Target, a putative quinol monooxygenase from Sphingomonadaceae: MPDLQHGSIATLIEFTVDVARLDEFLAYMAEVAPGTRSFAGNLGFWTYADPENPAHVVHHVAWDSLASQLRYMEWRESTGVFDMIRSFIIEGPQLTYWQLTDIY

Starting binder, a nanobody of 125 residues: QVQLVESGGGVVQPGRSLRLSCAASGSTSGILILGWYRQAPGKQRELVASIERAFGTTNYADSVKGRFTISRDNSKNTMYLQMNSLKPEDTAVYYCYAKAPQLDSGGVLGQYDYWGQGTQVTVSS

This is the structural model for those sequences.
Amino acid sequence: MPDLQHGSIATLIEFTVDVARLDEFLAYMAEVAPGTRSFAGNLGFWTYADPENPAHVVHHVAWDSLASQLRYMEWRESTGVFDMIRSFIIEGPQLTYWQLTDIY
Amino acid sequence: QVQLVESGGGVVQPGRSLRLSCAASGSTSGILILGWYRQAPGKQRELVASIERAFGTTNYADSVKGRFTISRDNSKNTMYLQMNSLKPEDTAVYYCYAKAPQLDSGGVLGQYDYWGQGTQVTVSS
């Protein structure tokens, strides 16, 4: 697997899901997340939850290049996965792009 | 690079409707936000409506809420602005807009704005 390096791309996606559907959301993510991790150019996929509100989450996804991330976005849009994820969300999402500069 | 081409502008009487279209071409897979801005003579360009591509979140200027609707087709390469109950105050050049990430010539990530050429909407008696 290629390693994180200077110039790698990260996306951060912050959102809150409907707490009543949190278990359903997590089950859906367990189904689809392996496809993200196996997609060409993926360097990692980390999920974070707010300790005081487990329905408030951040997804951190790393890519070897912007091009790989963009092909991934096109694929997921064509499969309807983003539409399904949106159906769980009550706040957000906020999607931001970041570029790795230094590794300590 | 993203190219945007608007259509559907014209001259209409108050209270009538128009539908603007925007066709996007080029490197459209990276578009994060699609939207419409407008600029009336002597005023700054202002956001009218936007739609976040991946998750469909919409945003509207207060002055158009309830009258205008942004949408896109299933291909996501064409978006629309349905403008109902038009008022003289809506008279402006309307610009199609897109925001997308791109690397510059030095390999540095940036967020870039893309604009169409504009289409005139005139609402008058």
């Amino acid at each position: 697997m290629p390693d994180l390096q200077h110039g790698s791309i990260a996306t951060l996606i912050e959102f809150t899901v409907d707490v009543a559907r949190l278990d359903e959301f997590l089950a859906y993510m367990a189904e689809v997340a392996p496809g993200t991790r196996s997609f060409a150019g993926n360097l990692g996929f980390w999920t974070y939850a707010d300790p005081e509100n487990p329905a408030h989450v951040v997804h951190h996804v790393a890519w070897d290049s912007l091009a790989s991330q963009l092909r991934y976005m096109e694929w997921r849009e064509s499969t309807g996965v983003f539409d399904m994820i949106r159906s769980f969300i009550i706040e957000g999402p906020q999607l931001t792009y970041w570029q790795l500069t230094d590794i300590y | 690079q993203v190219q945007l081409v608007e259509s559907g502008g014209g001259v209409v009487q108050p209270g009538r409707s128009l539908r603007l279209s925007c066709a996007a071409s080029g490197s459209t897979s990276g578009i994060l936000i699609l939207g419409w801005y407008r600029q009336a003579p002597g005023k700054q360009r202002e956001l009218v409506a936007s739609i976040e591509r991946a998750f469909g979140t919409t945003n509207y200027a207060d002055s158009v809420k309830g009258r205008f609707t942004i949408s896109r087709d299933n291909s996501k390469n064409t978006m629309y602005l349905q403008m109902n109950s038009l008022k003289p105050e809506d008279t402006a050049v309307y610009y199609c807009y897109a925001k997308a990430p791109q690397l510059d010539s030095g390999g540095v990530l940036g967020q870039y704005d893309y604009w169409g050429q504009g289409t005139q909407v005139t609402v008058s008696s």

The site combined a helical face of the target (including L66, L70, M73, E74, E77, F82, I85 and R86), strand residues (I9, I13, L95 and Y97 to Q99) and a loop carrying P93. The binder's CDR1 lay by E74 and Y97, CDR2 by E77, F82, R86 and P93, and CDR3 by L66, Y97 and Q99. Numbering is sequential along each chain, not by an antibody scheme. Every structure and outcome here came from a prediction, not a laboratory measurement.

Substitutions were always in the binder, and the residues they are described as touching belong to the target. Each trial was compared with the parent, the best design up to that point.

Trial 1 changed S to T at position 29, which rested against E74, and L to F at position 32, against Y97, both in CDR1. The variant was predicted to keep about the parent's affinity and was not adopted. T29 only grazed L70 and E74, F32 still met Y97, and the binder's F55 gained I13. The extra bulk seemed to be tolerated without adding much.

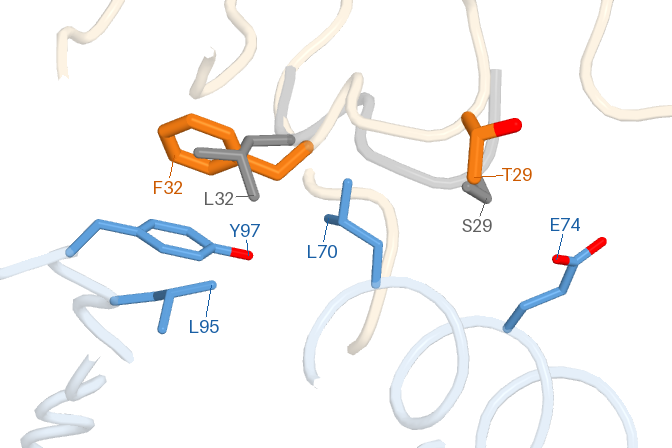
S to T at position 29 and L to F at position 32 near target L70, E74 and Y97, with old side chains gray, new ones orange and target residues blue. These views use one predicted model apiece and draw its polar contacts as dashes; the text goes by what most predictions agree on, which may be fewer bonds.

Trial 2 changed S to F at position 29, F to W at position 55 and L to P at position 109. S29 touched E74, while F55 in CDR2 lay among I85, R86, I89 and P93. L109 in CDR3 contacted I9, L66, Y97, W98 and Q99, with a backbone hydrogen bond to Q99. The predicted interaction became far weaker, with no reliable binding arrangement. Proline was a plausible culprit, since it restricts the backbone and cannot donate a hydrogen bond.

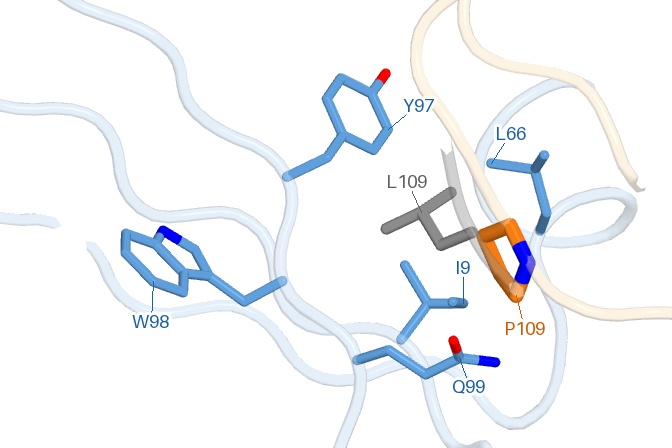
L to P at position 109, laid onto the parent's pose, near target I9, L66, Y97 and Q99.

Trial 3 changed S to L at position 29 (by E74), F to W at position 55 (by I85, R86, I89 and P93) and P to L at position 101 (in CDR3, against L66 and Y97). Together these raised predicted affinity, and the variant became the parent. L29 added L70, W55 reached I13 and L95 as well, and L101 kept the proline's partners. Burying more nonpolar surface probably helped, though no single substitution could be credited.

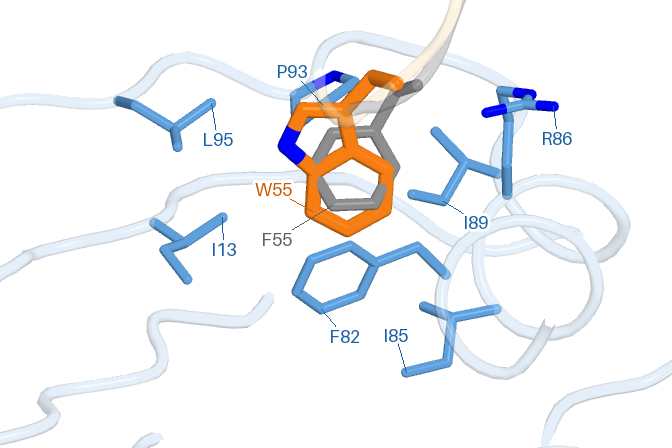
F to W at position 55 among target I13, I85, R86, I89, P93 and L95.

Trial 4 changed R to Y at position 53, W to G at position 55 and L to W at position 103. R53 formed a salt bridge with E77, W55 filled the hydrophobic patch around P93, and L103 touched L66. The variant was predicted to lose much of its affinity and could not be placed with confidence. Glycine left nothing to fill the patch and tyrosine removed a charge, either of which could have mattered.

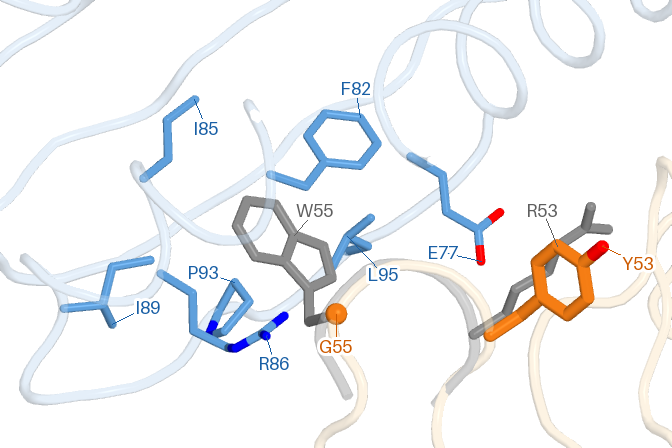
W to G at position 55 and R to Y at position 53, laid onto the parent's pose, near target E77, R86 and P93.

Trial 5 changed L to Y at position 101, against L66 and Y97, and V to M at position 108, which skimmed Q99. The modelled interaction was far weaker than the parent's, and the binder's placement was uncertain. Since V108 had been peripheral, the likelier problem was a bulky ring where leucine had fitted.

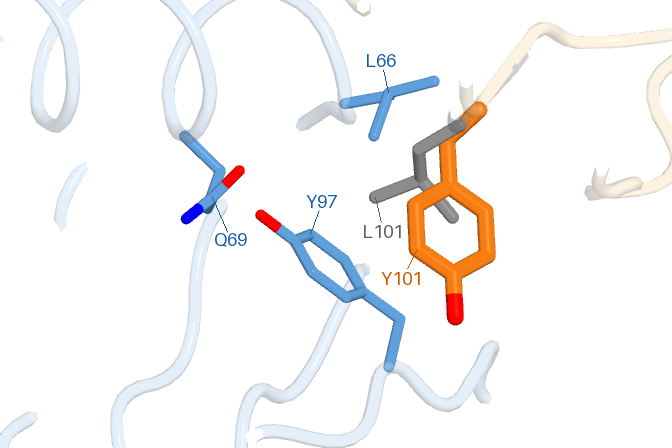
L to Y at position 101 near target L66, Q69 and Y97.

Trial 6 changed L to M at position 29 (against L70 and E74), R to Y at position 53 (paired with E77) and L to Y at position 101 (against L66 and Y97). This sharply lowered predicted affinity and left no dependable model of the complex. Both tyrosines had already appeared in poor variants, so little could be learned about M29.

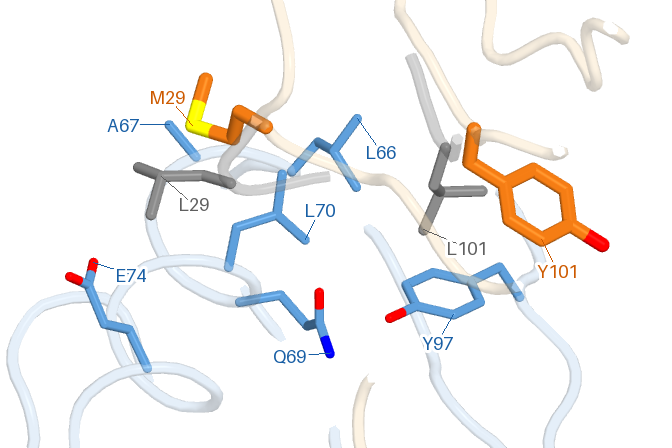
L to Y at position 101 and L to M at position 29 near target L66, L70, E74 and Y97.

Trial 7 changed L to M at position 101 and L to Y at position 109. Both leucines touched L66 and Y97, and L109 also met I9 and Q99. The variant was expected to bind far less tightly, and no convincing arrangement emerged. Methionine is close to leucine in size, so crowding by Y109 seemed the more likely cause.

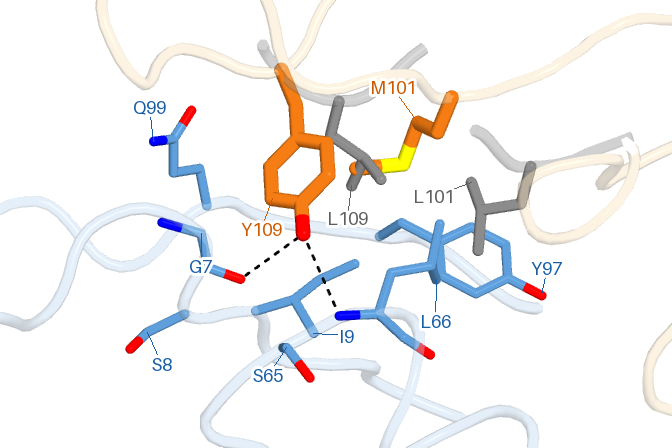
L to Y at position 109 and L to M at position 101 near target I9, L66, Y97 and Q99.

Trial 8 changed A to V at position 54, against F82, and L to P at position 109, among I9, L66, Y97 and Q99. The computed interaction was much weaker. V54 kept F82, but P109 lost L66, Y97 and the hydrogen bond to Q99. The binder's G107 also lost its bond to Q99 and L29 left E74, although Q111 gained Y97. Proline probably disrupted the backbone pairing of CDR3 with the target strand.

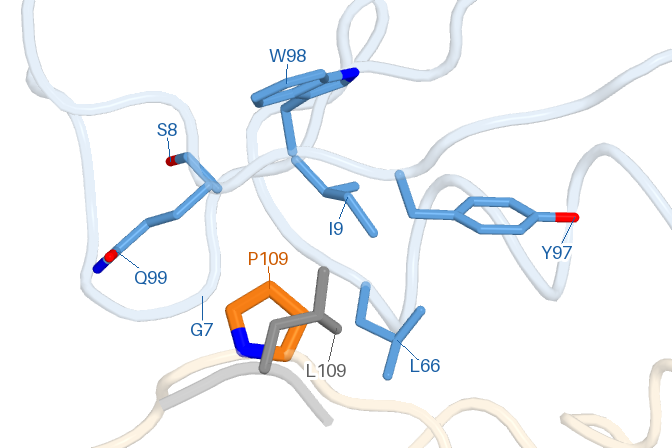
L to P at position 109 near target I9, L66, Y97 and Q99.

Trial 9 changed W to V at position 55 (in the patch around P93), L to G at position 101 (against L66 and Y97) and L to V at position 109 (reaching I9 and Q99 too). Predicted affinity fell steeply, and the binder had no well-defined position. Every side chain had shrunk, presumably leaving both hydrophobic regions underfilled.

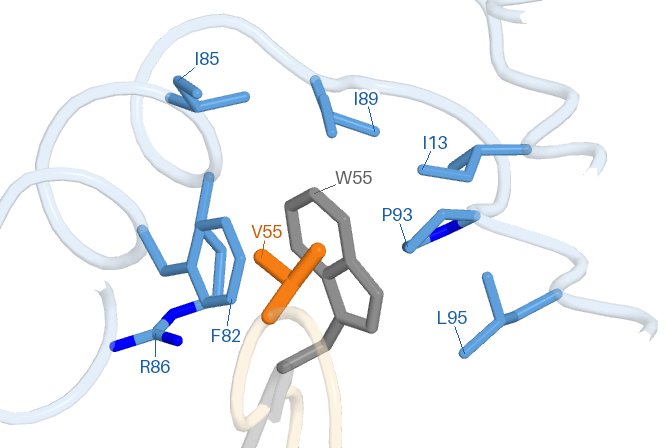
W to V at position 55 near target I13, I85, P93 and L95.

Trial 10 changed L to Y at position 29, against L70 and E74, and L to I at position 101, against L66 and Y97. The variant was predicted to lose affinity, though less drastically. Y29 kept only E74, while I101 picked up L70 alongside the old partners. A poorer fit of the ring or of isoleucine's branching was possible, but the contacts did not settle which.

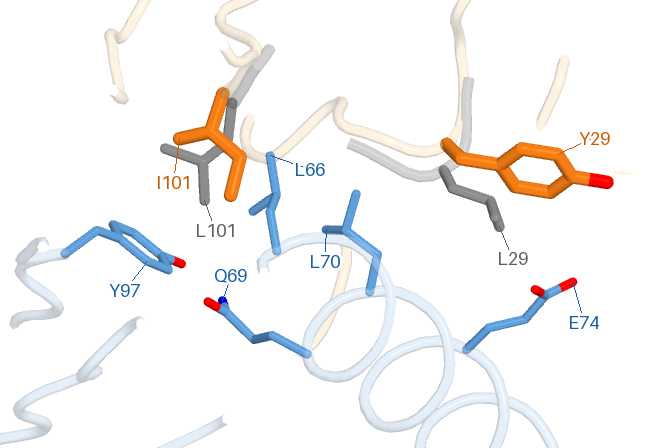
L to I at position 101 and L to Y at position 29 near target L66, L70, E74 and Y97.

Trial 11 changed G to R at position 30, R to Y at position 53 and G to E at position 56. G30 brushed L70, R53 paired with E77, and G56 brushed R86. The modelled interaction became far weaker, with no trustworthy placement. Replacing glycines may have crowded the interface or strained the loops, and Y53 was again a suspect.

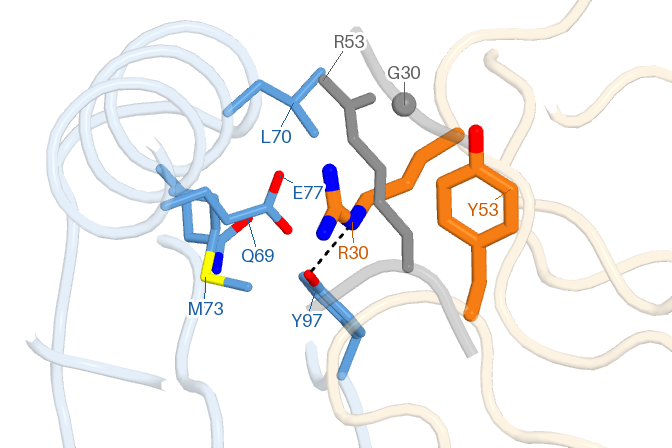
G to R at position 30 and R to Y at position 53 near target L70, M73 and E77.

Trial 12 changed L to I at position 103, against L66, and L to I at position 109, among I9, L66, Y97 and Q99. The pair greatly lowered predicted affinity. I103 kept L66, and I109 kept the hydrogen bond to Q99, losing only Y97. That hardly explained so large a drop, though branching next to the backbone may have suited this loop poorly.

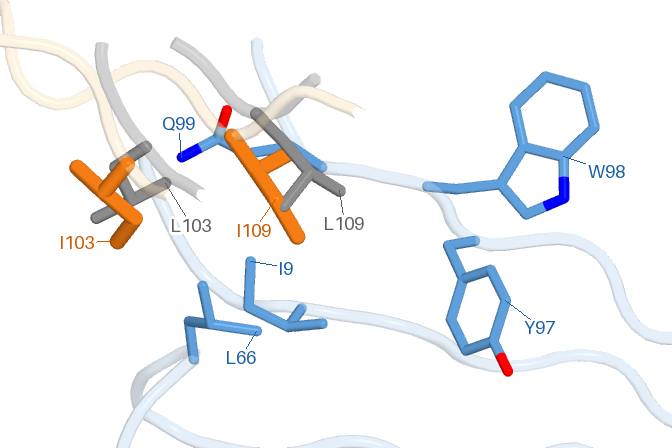
L to I at positions 109 and 103 near target I9, L66, Y97 and Q99.

Trial 13 changed G to Y at position 30 and Q to I at position 102, residues in glancing contact with L70 and L66 respectively. The variant was predicted to bind far more weakly. Y30 spread over L66, Q69, L70 and M73, and the binder's W55 gained F15, but I102 had no lasting partner. L29 lost L70 and E74, and A54 lost F82. The tyrosine seemed to make its contacts by displacing existing ones.

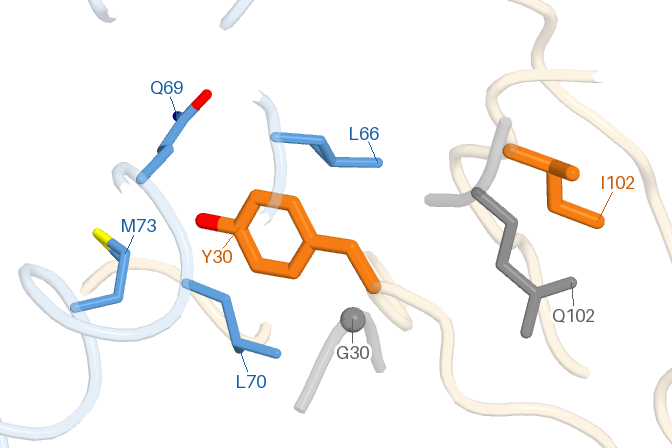
G to Y at position 30 and Q to I at position 102 near target L66, Q69, L70 and M73.

Trial 14 changed L to F at position 32 (against Y97), R to L at position 53 (paired with E77) and L to S at position 103 (against L66). The computed interaction was far weaker. F32 kept Y97, but L53 made no consistent contact, S103 scarcely reached L66, and A54 lost F82. F32 had been tolerated in trial 1, so the other substitutions probably did the damage.

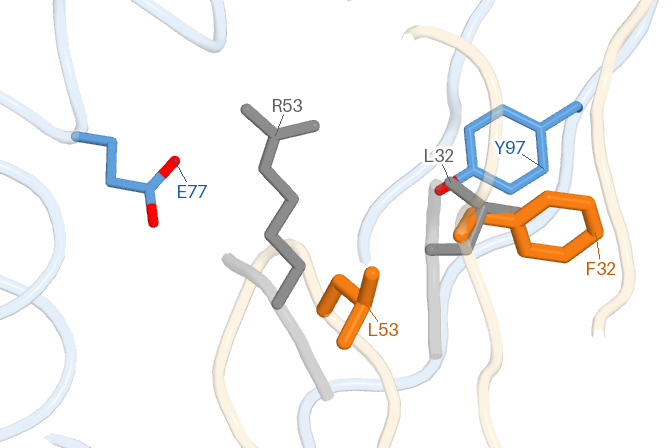
L to F at position 32 and R to L at position 53 near target E77 and Y97.

Trial 15 changed W to Q at position 55, in the patch around P93, and L to Y at position 109, among I9, L66, Y97 and Q99. Expected affinity dropped heavily, and the complex could not be modelled reliably. A polar amide was probably a poor match for the nonpolar patch, and Y109 may again have been too large.

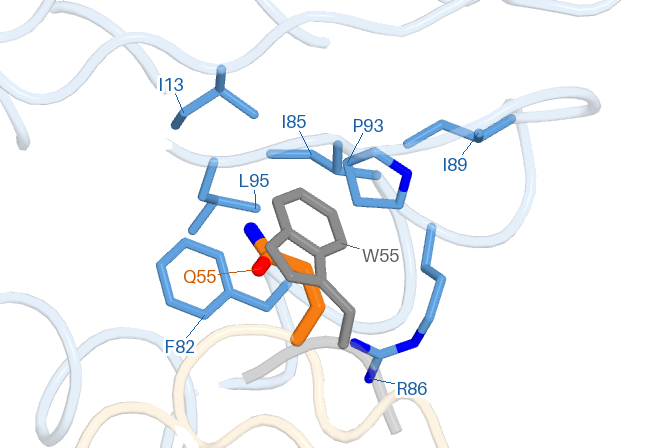
W to Q at position 55 near target I13, I85, P93 and L95.

Trial 16 changed L to S at position 29 (against L70 and E74), L to V at position 101 (against L66 and Y97) and D to N at position 104 (without a regular partner). The variant was predicted to roughly match the parent's affinity, and the parent stayed. S29 only skimmed L70 and E74, V101 kept both partners, N104 stayed clear, and the binder's W55 lost I89 and L95. Leucine therefore seemed dispensable at 29 and 101, unless N104 compensated.

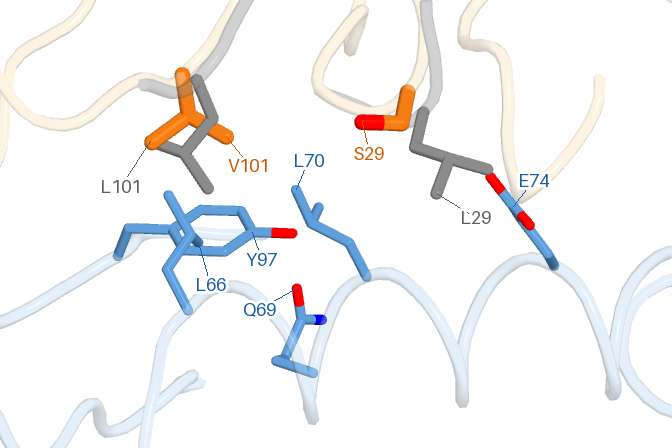
L to V at position 101 and L to S at position 29 near target L66, L70, E74 and Y97.

Trial 17 changed L to R at position 29, against L70 and E74, and L to W at position 101, against L66 and Y97. The predicted interaction became far weaker, with no credible arrangement. Arginine might have paired with E74, but any benefit was probably outweighed by another large ring at 101.

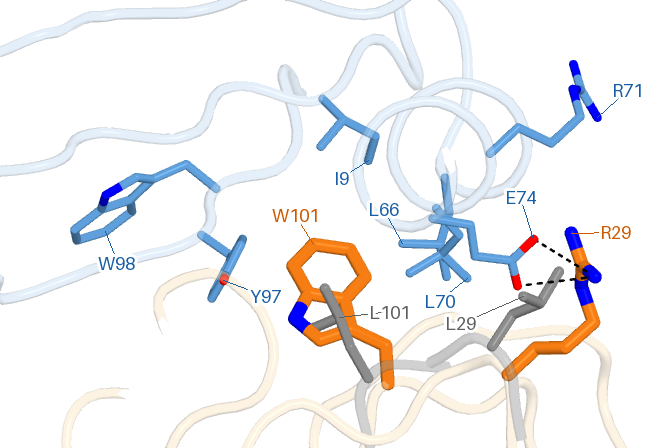
L to W at position 101 and L to R at position 29 near target L66, L70, E74 and Y97.

Trial 18 changed A to H at position 54, against F82, and W back to F at position 55, among I13, I85, R86, I89, P93 and L95. This raised predicted affinity and gave a new parent. H54 reached M73 as well as F82. F55 gained F82 and gave up packing with R86 and I89, while keeping its backbone hydrogen bond to R86. The neighboring rings may have shared the space better than alanine and tryptophan had.

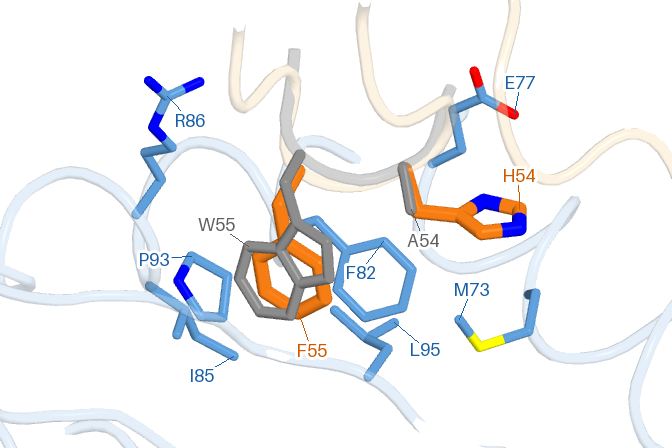
W to F at position 55 and A to H at position 54 near target M73, F82, R86 and P93.

Trial 19 changed L to F at position 32, against Y97, and E to L at position 52, a CDR2 residue that grazed L95. The variant was predicted to gain affinity and was adopted. F32 kept Y97, while L52 and the binder's T57 both settled against P93. Framework N74 formed a hydrogen bond with target E77, although R53 lost its salt bridge and framework R72 came close to the like-charged R86. Removing a charge beside a nonpolar surface probably helped, but L52 was never tested without F32.

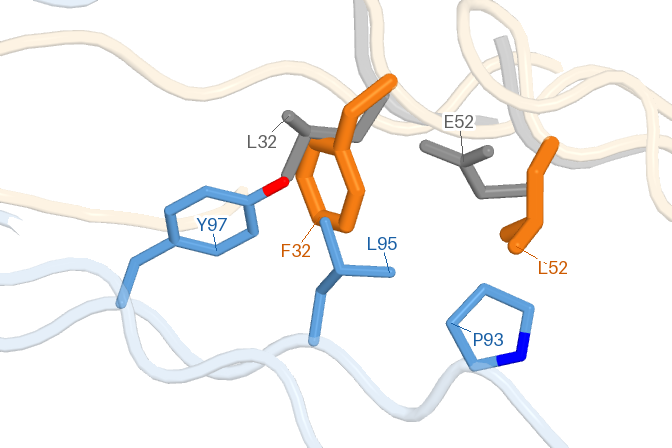
E to L at position 52 and L to F at position 32 near target P93, L95 and Y97.

That variant was the best overall, with a confidently modelled interface and far higher predicted affinity than the start. It carried the new residues L29, F32, L52, H54 and L101: QVQLVESGGGVVQPGRSLRLSCAASGSTLGIFILGWYRQAPGKQRELVASILRHFGTTNYADSVKGRFTISRDNSKNTMYLQMNSLKPEDTAVYYCYAKALQLDSGGVLGQYDYWGQGTQVTVSS

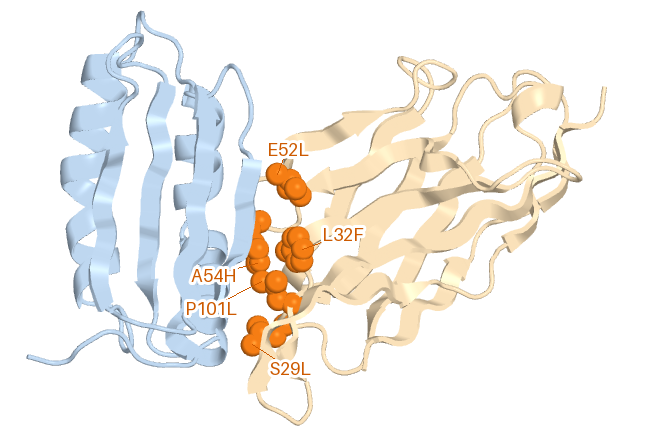
The whole final complex, target pale blue and binder pale orange, with side chains that differ from the start as orange spheres.

The predictions favored a binder that covered both hydrophobic regions of this target. In CDR2, that meant an aromatic residue at 55 against I13, P93 and L95, with its backbone bonded to R86. The best design supported F55 with L52 against P93 and with H54, which touched M73 and F82 and hydrogen-bonded to E77. In CDR3, they favored leucine at 109 and 103, backbone bonds from 107 and 109 to Q99, and a compact aliphatic residue such as leucine or valine at 101 against L66 and Y97. CDR1 accepted serine, threonine or leucine at 29, and leucine or phenylalanine at 32.

The predictions argued against small or polar residues at 55, aromatic rings at 101, bulky replacements for G30 and every replacement tried at 109. Variants that replaced R53 also fared badly, though its salt bridge was absent from the best design. Because substitutions always came in groups, these preferences were inferred from recurring patterns, and none was isolated.